# Side-chain swaps in a minibinder against a Pseudovibrio cupin protein

The target is the ChrR-like cupin domain-containing protein from Pseudovibrio.

Target sequence: MFKSALKAISAATLIALSTAAFAGGDEDHMTQLKDIEWTQFGNTPLHLSVLWGDRETGPYGMYLKIPGGFHVGEHGHTNTYYAVTIQGQWEHTRAGKKEVLPVGSFVMQPGEEYHDDACVGPKDCILLVVQNGKGDVLLPQ

Starting binder sequence: MMPRVELDDGTIVFFNRPDPDDPDTYTLFFWDADDDPPDDYPKRRVSGVDIDDPDELRRVARELE

Modelled complex:
């Protein structure tokens, strides 16, 4: 009686903890865009959500949200990034060439090269951004 | 270093310069820090603002809110 009761209590506790962990872990691997949790980037209206990795220490992938009509200004990064437009009309300017990049557009932006970004039109831009190293922002001198 | 101010109701207002060759014109982006980012930020455009004067920034933002 006592041993069976202890096993049942332990099994129920493990099941409950396992269910919560599995539910959270499974949903963390697959996330719909509407369920993305956005974090403000510094003191800007830019928002991001790291999808995998750790942007502060190494390789990562993220969604970046740029408000419609917002201009980022000229900047660079230490590491090359790869990006795809998920939503909106992304304007990217590098090496004197300005392009408007609708949904599905792809950019490889070399590290240490200054470039500029804006979201054109009223709809917010969402980019998938991948870097094979940590993220940063370099400002021209 | 994009200027920003906080209004009494908690609204954050960012002053964004869309044209680096026009230092006097800004687009204001209004954001409530307690909410998720909106799909379409409320926006206004102003010229002639002294970005080094936080009280002026607040007055202009409140007037245009």
């Amino acid at each position: 009686m006592f041993k069976s009761a202890l096993k049942a209590i332990s099994a129920a506790t493990l099941i409950a903890l396992s269910t919560a962990a599995f539910a959270g872990g499974d949903e963390d691997h697959m996330t719909q865009l509407k369920d993305i949790e956005w974090t403000q980037f510094g003191n800007t209206p830019l928002h991001l959500s790291v999808l995998w990795g750790d942007r502060e220490t190494g390789p990562y992938g993220m969604y970046l949200k740029i408000p419609g009509g917002f201009h980022v200004g000229e900047h660079g990064h230490t590491n090359t990034y790869y990006a795809v437009t998920i939503q909106g009309q992304w304007e990217h300017t590098r090496a004197g060439k300005k392009e408007v990049l609708p949904v599905g557009s792809f950019v490889m932006q070399p590290g240490e090269e200054y470039h500029d970004d804006a979201c054109v039109g009223p709809k917010d831009c969402i980019l998938l951004v991948v870097q094979n190293g940590k993220g940063d922002v370099l400002l021209p001198q | 270093m994009m200027p920003r101010v906080e209004l009494d109701d908690g609204t954050i207002v960012f002053f964004n310069r869309p044209d680096p060759d026009d230092p006097d014109t800004y687009t204001l982006f209004f954001w409530d820090a307690d909410d998720d980012p909106p799909d379409d930020y409320p926006k206004r455009r102003v010229s002639g603002v002294d970005i080094d004067d936080p009280d002026e920034l607040r007055r202009v933002a409140r007037e245009l809110e």

All structures and changes in binding described here are computed predictions, and none has been confirmed by measurement.

## 1. Pro37 to Val

The Pro37 to Val candidate is predicted to bind the target better than the starting design. In a binder loop, Pro37 rests against the target's Trp38 and His47. Valine keeps both contacts and also reaches target Lys65, so its branched side chain may fill this spot more fully. The candidate becomes the template, the best design so far, on which further swaps are made.

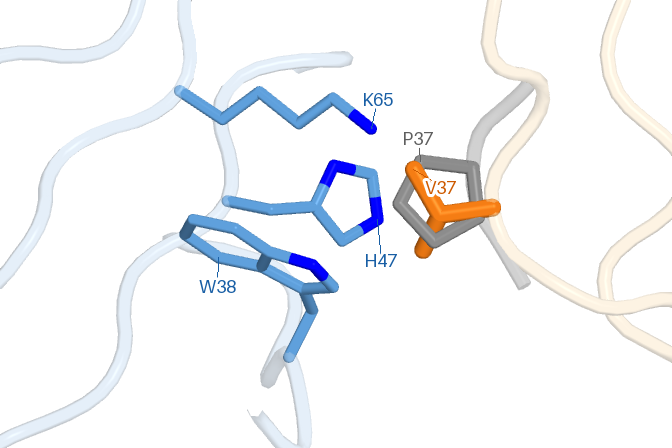
Pro37 to Val beside target Trp38, His47 and Lys65, with the old side chain in gray, the new one in orange and target residues in blue. Throughout, dashed lines are the polar contacts of just the one model drawn; the text goes by what most predictions agree on, which may be fewer bonds.

## 2. Asn16 to Phe and Pro38 to Gln

Following Asn16 to Phe and Pro38 to Gln, the target is expected to be bound far worse than by the template. Asn16, on the binder's second strand, lies against target Phe70 and His71 and hydrogen-bonds to the His71 backbone. Binder loop residue Pro38 only grazes target Lys65 and Asp124. The candidate cannot be placed reliably on the target. Phenylalanine cannot form that hydrogen bond, but this pair does not isolate either swap.

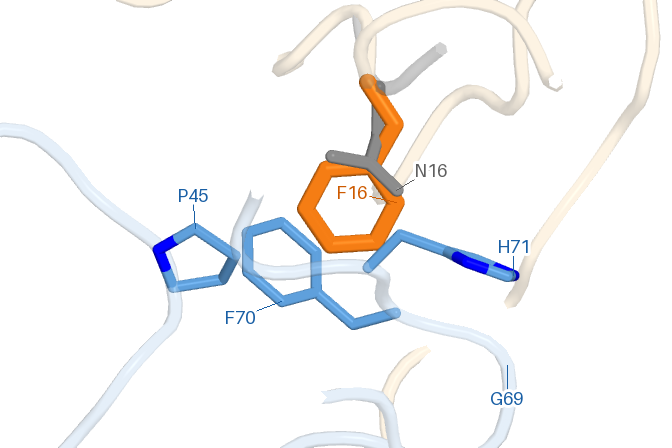
Asn16 to Phe, with the candidate laid onto the template's pose, near target Pro45, Gly69, Phe70 and His71.

## 3. Trp31 to Tyr and Tyr41 to Met

Two changes are made to the binder: Trp31 to Tyr and Tyr41 to Met. The predicted outcome for binding is a large improvement. On the third strand, Tyr31 retains tryptophan's packing against target Gln40 and His47 and adds a hydrogen bond to His47. In the loop, Met41 still touches target Pro45, but gives up tyrosine's contact with target Pro67 and its hydrogen bonds to His47 and the Pro45 backbone.

The bond to target His47 thus moves from a loop to a strand, which may hold it more steadily, although neither swap can be credited alone. The gain comes even though binder Asp39 now lies near the like-charged target Asp124. Both swaps join Val37 in the template.

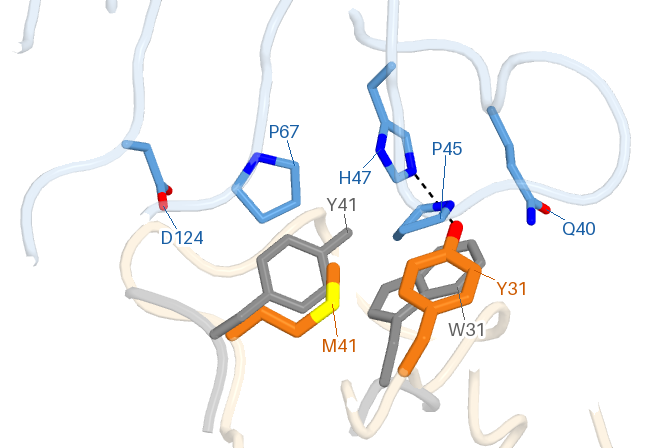
Trp31 to Tyr and Tyr41 to Met, with target Gln40, Pro45, His47, Pro67 and Asp124.

## 4. Met2 to Leu

For Met2 to Leu, the prediction is much weaker binding. Met2, in the binder's N-terminal loop, spans target Thr44 and Phe70, whereas leucine meets only Phe70. Binder Pro18 also loses its packing against target His71. A long, unbranched side chain appears better able to bridge this surface, and the template keeps methionine.

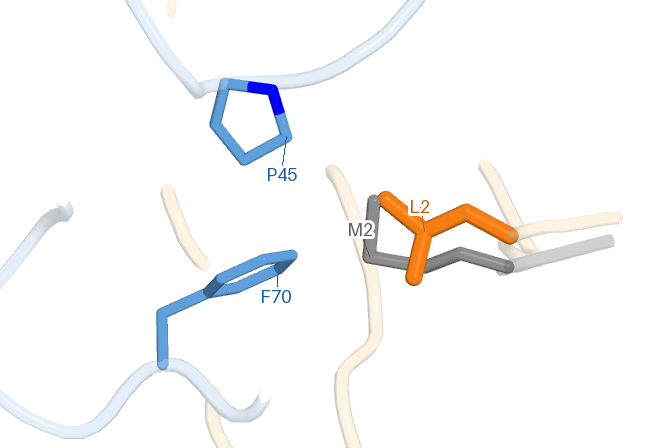
Met2 to Leu, with the old binder laid onto the new pose, near target Pro45 and Phe70.

## 5. Arg17 to Pro

The computed effect of Arg17 to Pro on binding, judged against the template, is a large reduction. Either residue at this loop position only brushes target His71. However, neighbouring Pro18 loses both its backbone hydrogen bond and its packing with His71, which binder Asp19 now touches. Proline's restricted backbone probably reshapes the loop.

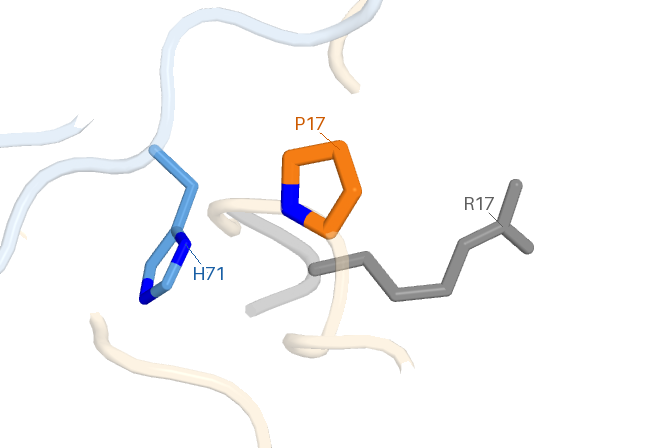
Arg17 to Pro beside target His71.

## 6. Asn16 to Gln

The Asn16 to Gln candidate is predicted to bind far worse than the template. Glutamine preserves the packing against target Phe70 and His71 and the bond to the His71 backbone. Elsewhere, binder Met2 leaves target Thr44 and binder Pro18 stops packing against His71, while binder residues 39 to 41 gain hydrogen bonds to target Lys65 and Asp124. The extra methylene may shift the binder in a way that the new bonds do not offset.

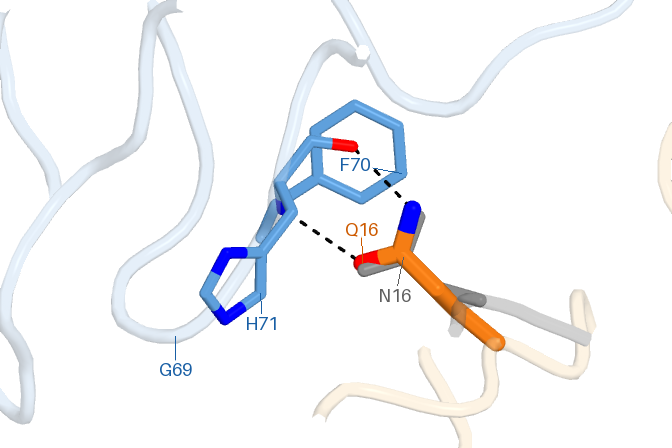
Asn16 to Gln with target Gly69, Phe70 and His71.

## 7. Asn16 to Leu and Asp40 to Asn

After Asn16 to Leu and Asp40 to Asn, the target is expected to be held far more weakly than by the template. No dependable binding arrangement emerges. Leucine is close to asparagine in size but lacks the amide that bonds to the backbone of target His71. Binder Asp40, in a loop, hardly meets target Pro122 and Asp124, so position 16 is the likelier cause, though this is not isolated.

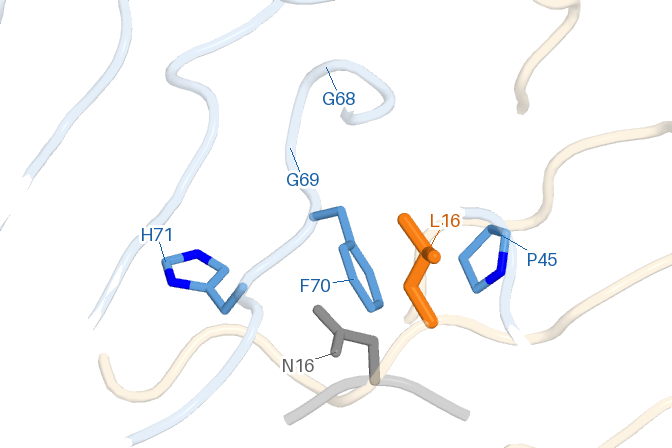
Asn16 to Leu among target Pro45, Gly68, Gly69, Phe70 and His71.

## 8. Phe29 to Asp

One change is made to the binder: Phe29 to Asp. The modelled outcome for binding is a steep decline. Phe29, on the third strand, covers target Pro67, Gly69 and Phe70, and with aspartate the binder's placement becomes uncertain. A short, charged side chain is probably costly to bury against this largely nonpolar patch.

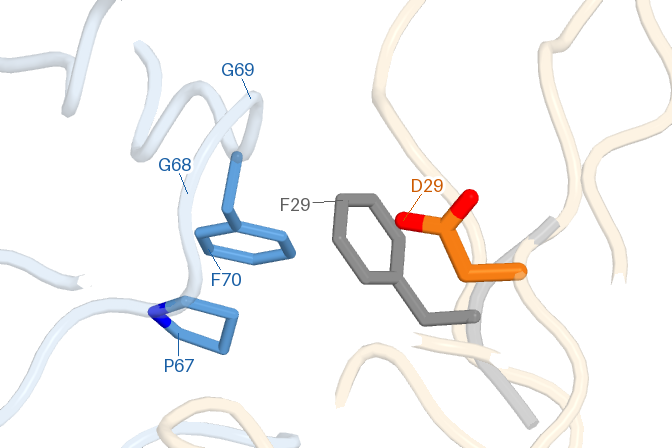
Phe29 to Asp, with the candidate laid onto the template's pose, near target Pro67, Gly68, Gly69 and Phe70.

## 9. Phe29 to His

For Phe29 to His, the computed verdict is far worse binding. Histidine offers a ring to the same target patch around Pro67 and Phe70, yet no reliable complex results. Its ring is smaller and more polar, which suggests that aromatic character alone is insufficient here.

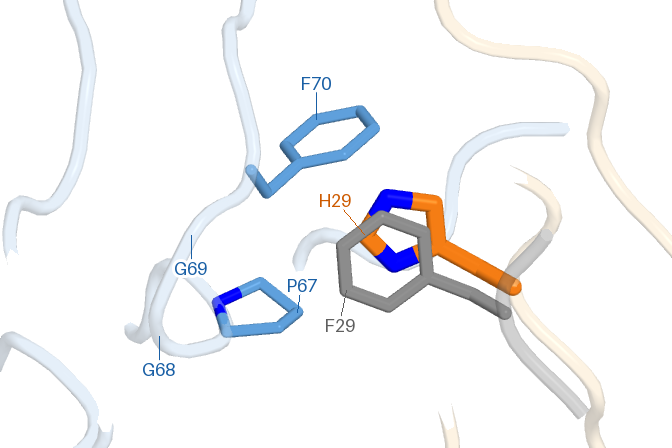
Phe29 to His facing target Pro67, Gly68, Gly69 and Phe70.

## 10. Asp40 to Ser

The predicted effect of Asp40 to Ser on binding, judged against the template, is roughly neutral. Aspartate only skims target Pro122 and Asp124, while serine hydrogen-bonds to the Pro122 backbone. Binder Lys43 also gains packing and a hydrogen bond with target Gly68. These peripheral bonds may simply replace bonds to water. The swap is not carried forward.

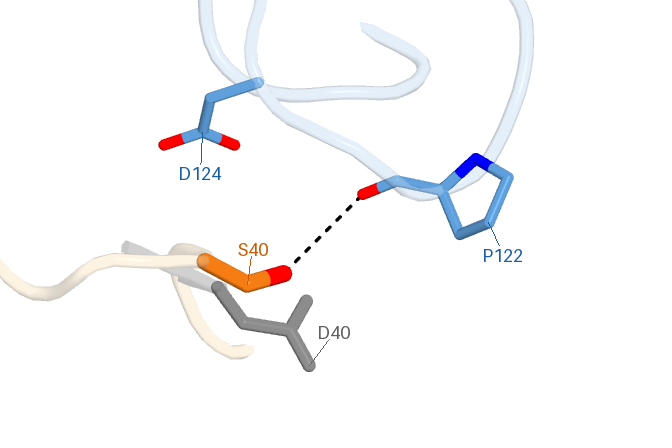
Asp40 to Ser beside target Pro122 and Asp124.

## 11. Asn16 to Phe

The candidate carrying Asn16 to Phe alone is predicted to bind far worse than the template. It has no well-defined position on the target, so this swap is damaging even without the change at binder Pro38 in candidate 2. Together with the glutamine result, this suggests that the site beside target Phe70 and His71 needs a side chain that is both short and able to hydrogen-bond.

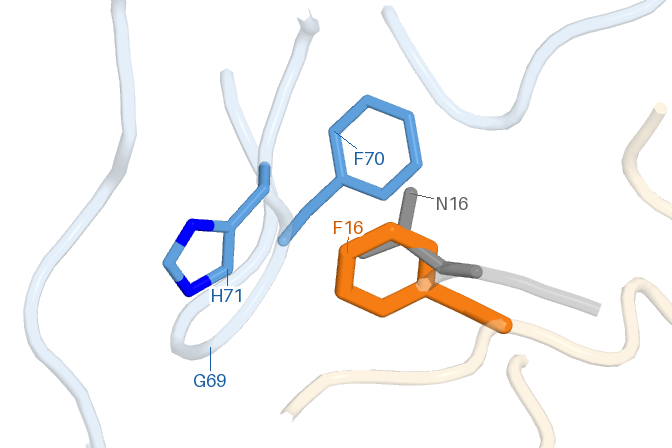
Asn16 to Phe against target Gly69, Phe70 and His71.

## 12. Met41 to Asp

Following Met41 to Asp, the target is expected to be bound much less well than by the template. Methionine lies against target Pro45, while the aspartate candidate yields no trustworthy complex. The swap likely removes useful nonpolar contact, and it adds negative charge to an already acidic binder loop near target Asp124.

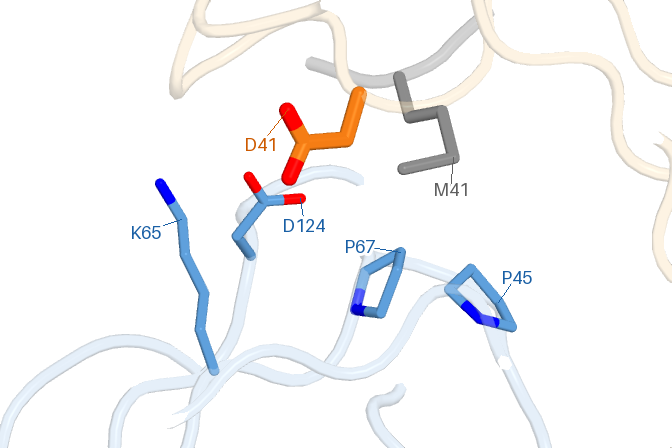
Met41 to Asp, with the candidate laid onto the template's pose, near target Pro45, Lys65, Pro67 and Asp124.

## 13. Met2 to Val

The binder receives one swap: Met2 to Val. The predicted outcome for binding is a large decline. Methionine's contacts with target Thr44 and Phe70 give way to an uncertain placement of the whole binder. Valine, like leucine, is hydrophobic but shorter and branched, again suggesting that reach matters at this position.

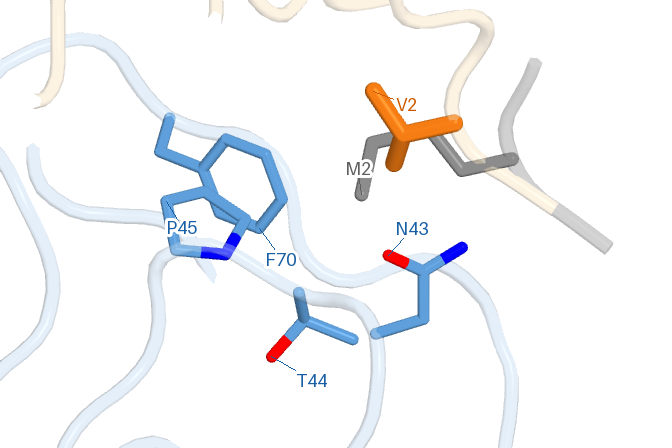
Met2 to Val with target Asn43, Thr44, Pro45 and Phe70.

## 14. Lys43 to Leu

For Lys43 to Leu, the prediction is far poorer binding. Lys43, on the binder's fourth strand, makes only marginal contact with target Gly68, and leucine settles against target Gly69. Binder Tyr31 loses its hydrogen bond to target His47, and binder Phe29 replaces Met41 against target Pro45. The cost may come from this wider rearrangement.

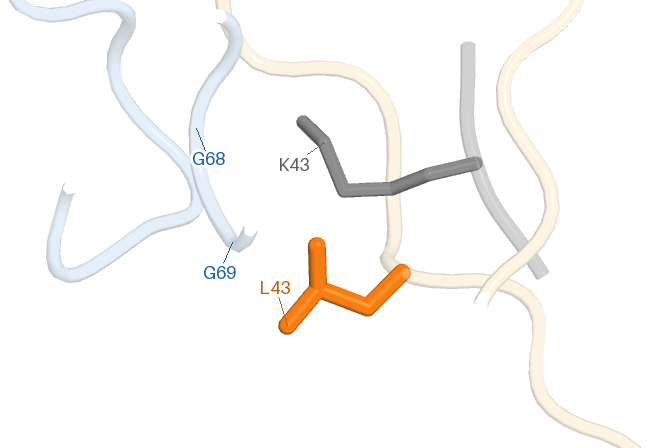
Lys43 to Leu, with the old binder laid onto the new pose, near target Gly68 and Gly69.

## 15. Asn16 to Gln and Phe29 to Asn

The modelled effect of Asn16 to Gln with Phe29 to Asn, judged against the template, is a large reduction in binding. Both original residues touch target Phe70, and without them no convincing complex is found. Gln16 is already unfavorable alone, so the share due to Asn29 is unknown.

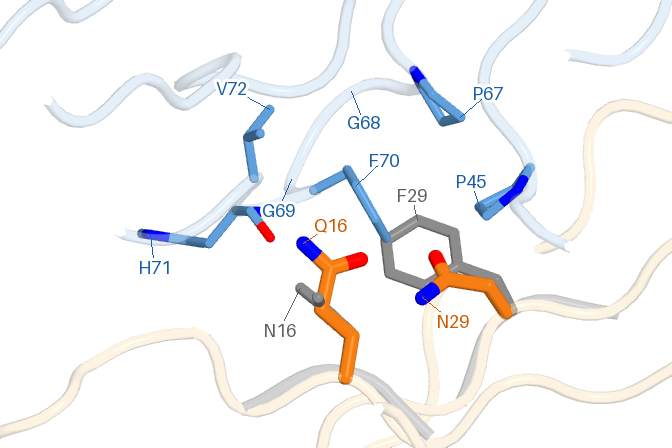
Asn16 to Gln and Phe29 to Asn, with the candidate laid onto the template's pose, near target Pro45 and Pro67 through Val72.

## 16. Phe29 to Tyr

The Phe29 to Tyr candidate is predicted to bind much worse than the template. Tyrosine stays against target Pro67 and Phe70, loses the packing with Gly69, and hydrogen-bonds to the target backbone at Gly68, Gly69 and Phe70. These contacts do not readily explain so large a loss. Every replacement tried here is more polar than phenylalanine, so the cost of burying a polar group is one possibility.

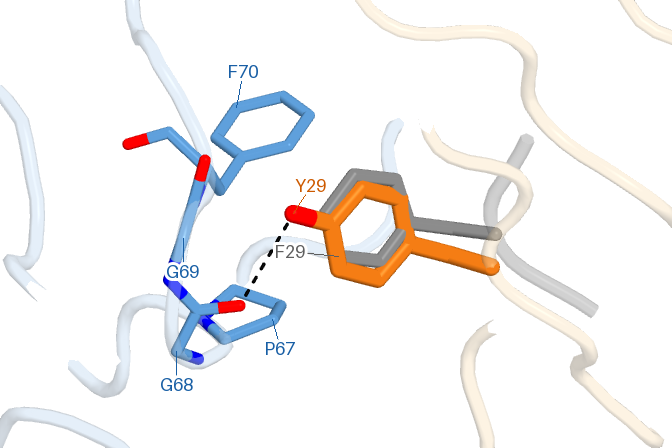
Phe29 to Tyr beside target Pro67, Gly68, Gly69 and Phe70.

## 17. Asp39 to Tyr

After Asp39 to Tyr, the target is expected to be bound worse than by the template. This loop swap removes the like-charge pairing with target Asp124, adds a hydrogen bond to target Trp38 and makes contact with target Lys65. The local changes look favorable and do not explain the decline, although binder Pro18 does lose its packing against target His71.

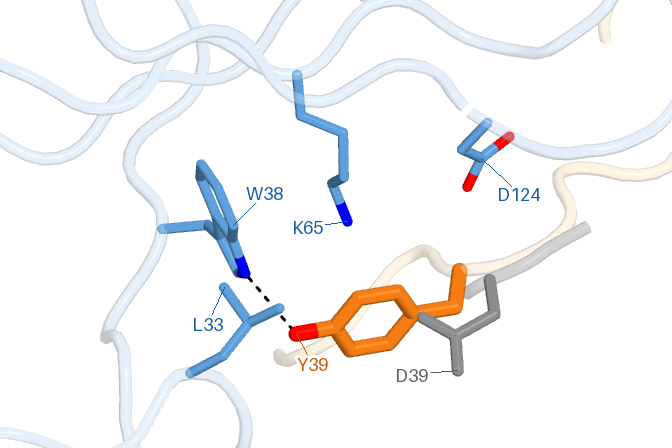
Asp39 to Tyr among target Leu33, Trp38, Lys65 and Asp124.

## 18. Pro18 to Tyr and Pro38 to Leu

Two swaps are made in the binder's loops: Pro18 to Tyr and Pro38 to Leu. The computed outcome for binding is a decline. Tyr18 keeps the backbone hydrogen bond to target His71 but loses proline's packing there. Leu38 rests against target His47 and Lys65, whereas proline scarcely reaches the target. The loss at His71 may outweigh that gain, but the swaps are not tested separately.

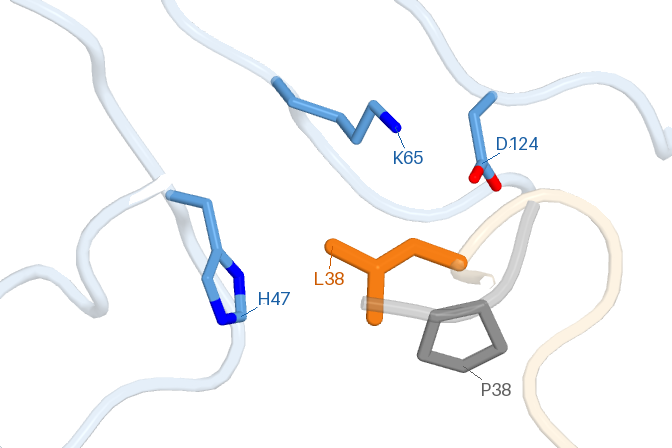
Pro38 to Leu with target His47, Lys65 and Asp124.

## 19. Phe14 to Asn

For Phe14 to Asn, the modelled verdict is far weaker binding. Phe14, on the binder's second strand, lies across target Asn43, Thr44 and Pro45. With asparagine, the binder cannot be positioned with confidence, probably because a small polar group cannot replace the ring's broad contact with this loop.

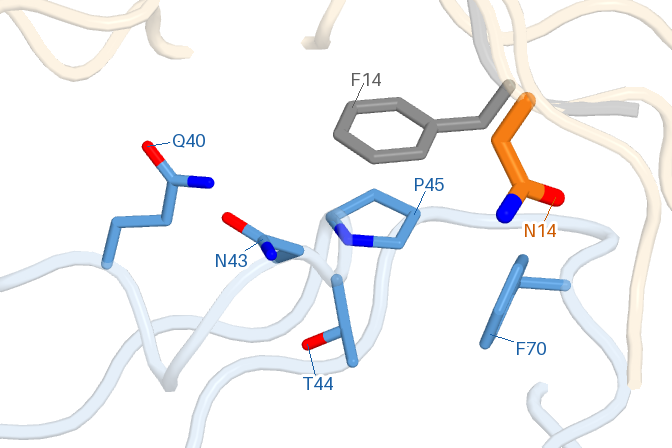
Phe14 to Asn near target Gln40, Asn43, Thr44, Pro45 and Phe70.

## The resulting design and what the target favors

The best design overall is candidate 3, which carries Pro37 to Val, Trp31 to Tyr and Tyr41 to Met. Its interface is modelled with confidence, and it is predicted to bind far better than the starting design.

Final binder sequence: MMPRVELDDGTIVFFNRPDPDDPDTYTLFFYDADDDVPDDMPKRRVSGVDIDDPDELRRVARELE

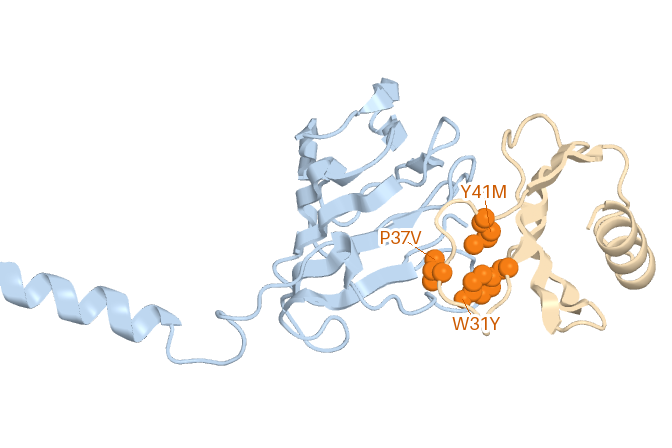
The whole final complex, with the target in pale blue, the binder in pale orange and the side chains that differ from the start as orange spheres.

The predictions favor a binder that covers two target loops, Asn43 to Pro45 and Pro67 to His71, with closely fitted, mostly nonpolar side chains. On the binder, this means phenylalanine at positions 14 and 29 and a long, flexible methionine at position 2. Target His71 is best served by the short amide of binder Asn16, together with the backbone bond and ring packing of binder Pro18. Around target His47 and Pro45, the predictions favor valine over proline at binder position 37, and a hydrogen-bonding Tyr31 paired with a nonpolar Met41.

The binder swaps they disfavor are shorter, branched residues at position 2, more polar ones at 14 or 29, longer or nonpolar ones at 16, and an acid at 41. Proline at 17 and leucine at 43 are also best avoided, since residues that hardly meet the target can still disturb contacts elsewhere. Extra hydrogen bonds at the rim, or relief of the charge pairing at binder Asp39, bring no predicted gain in these candidates, so preserving the central contacts takes priority.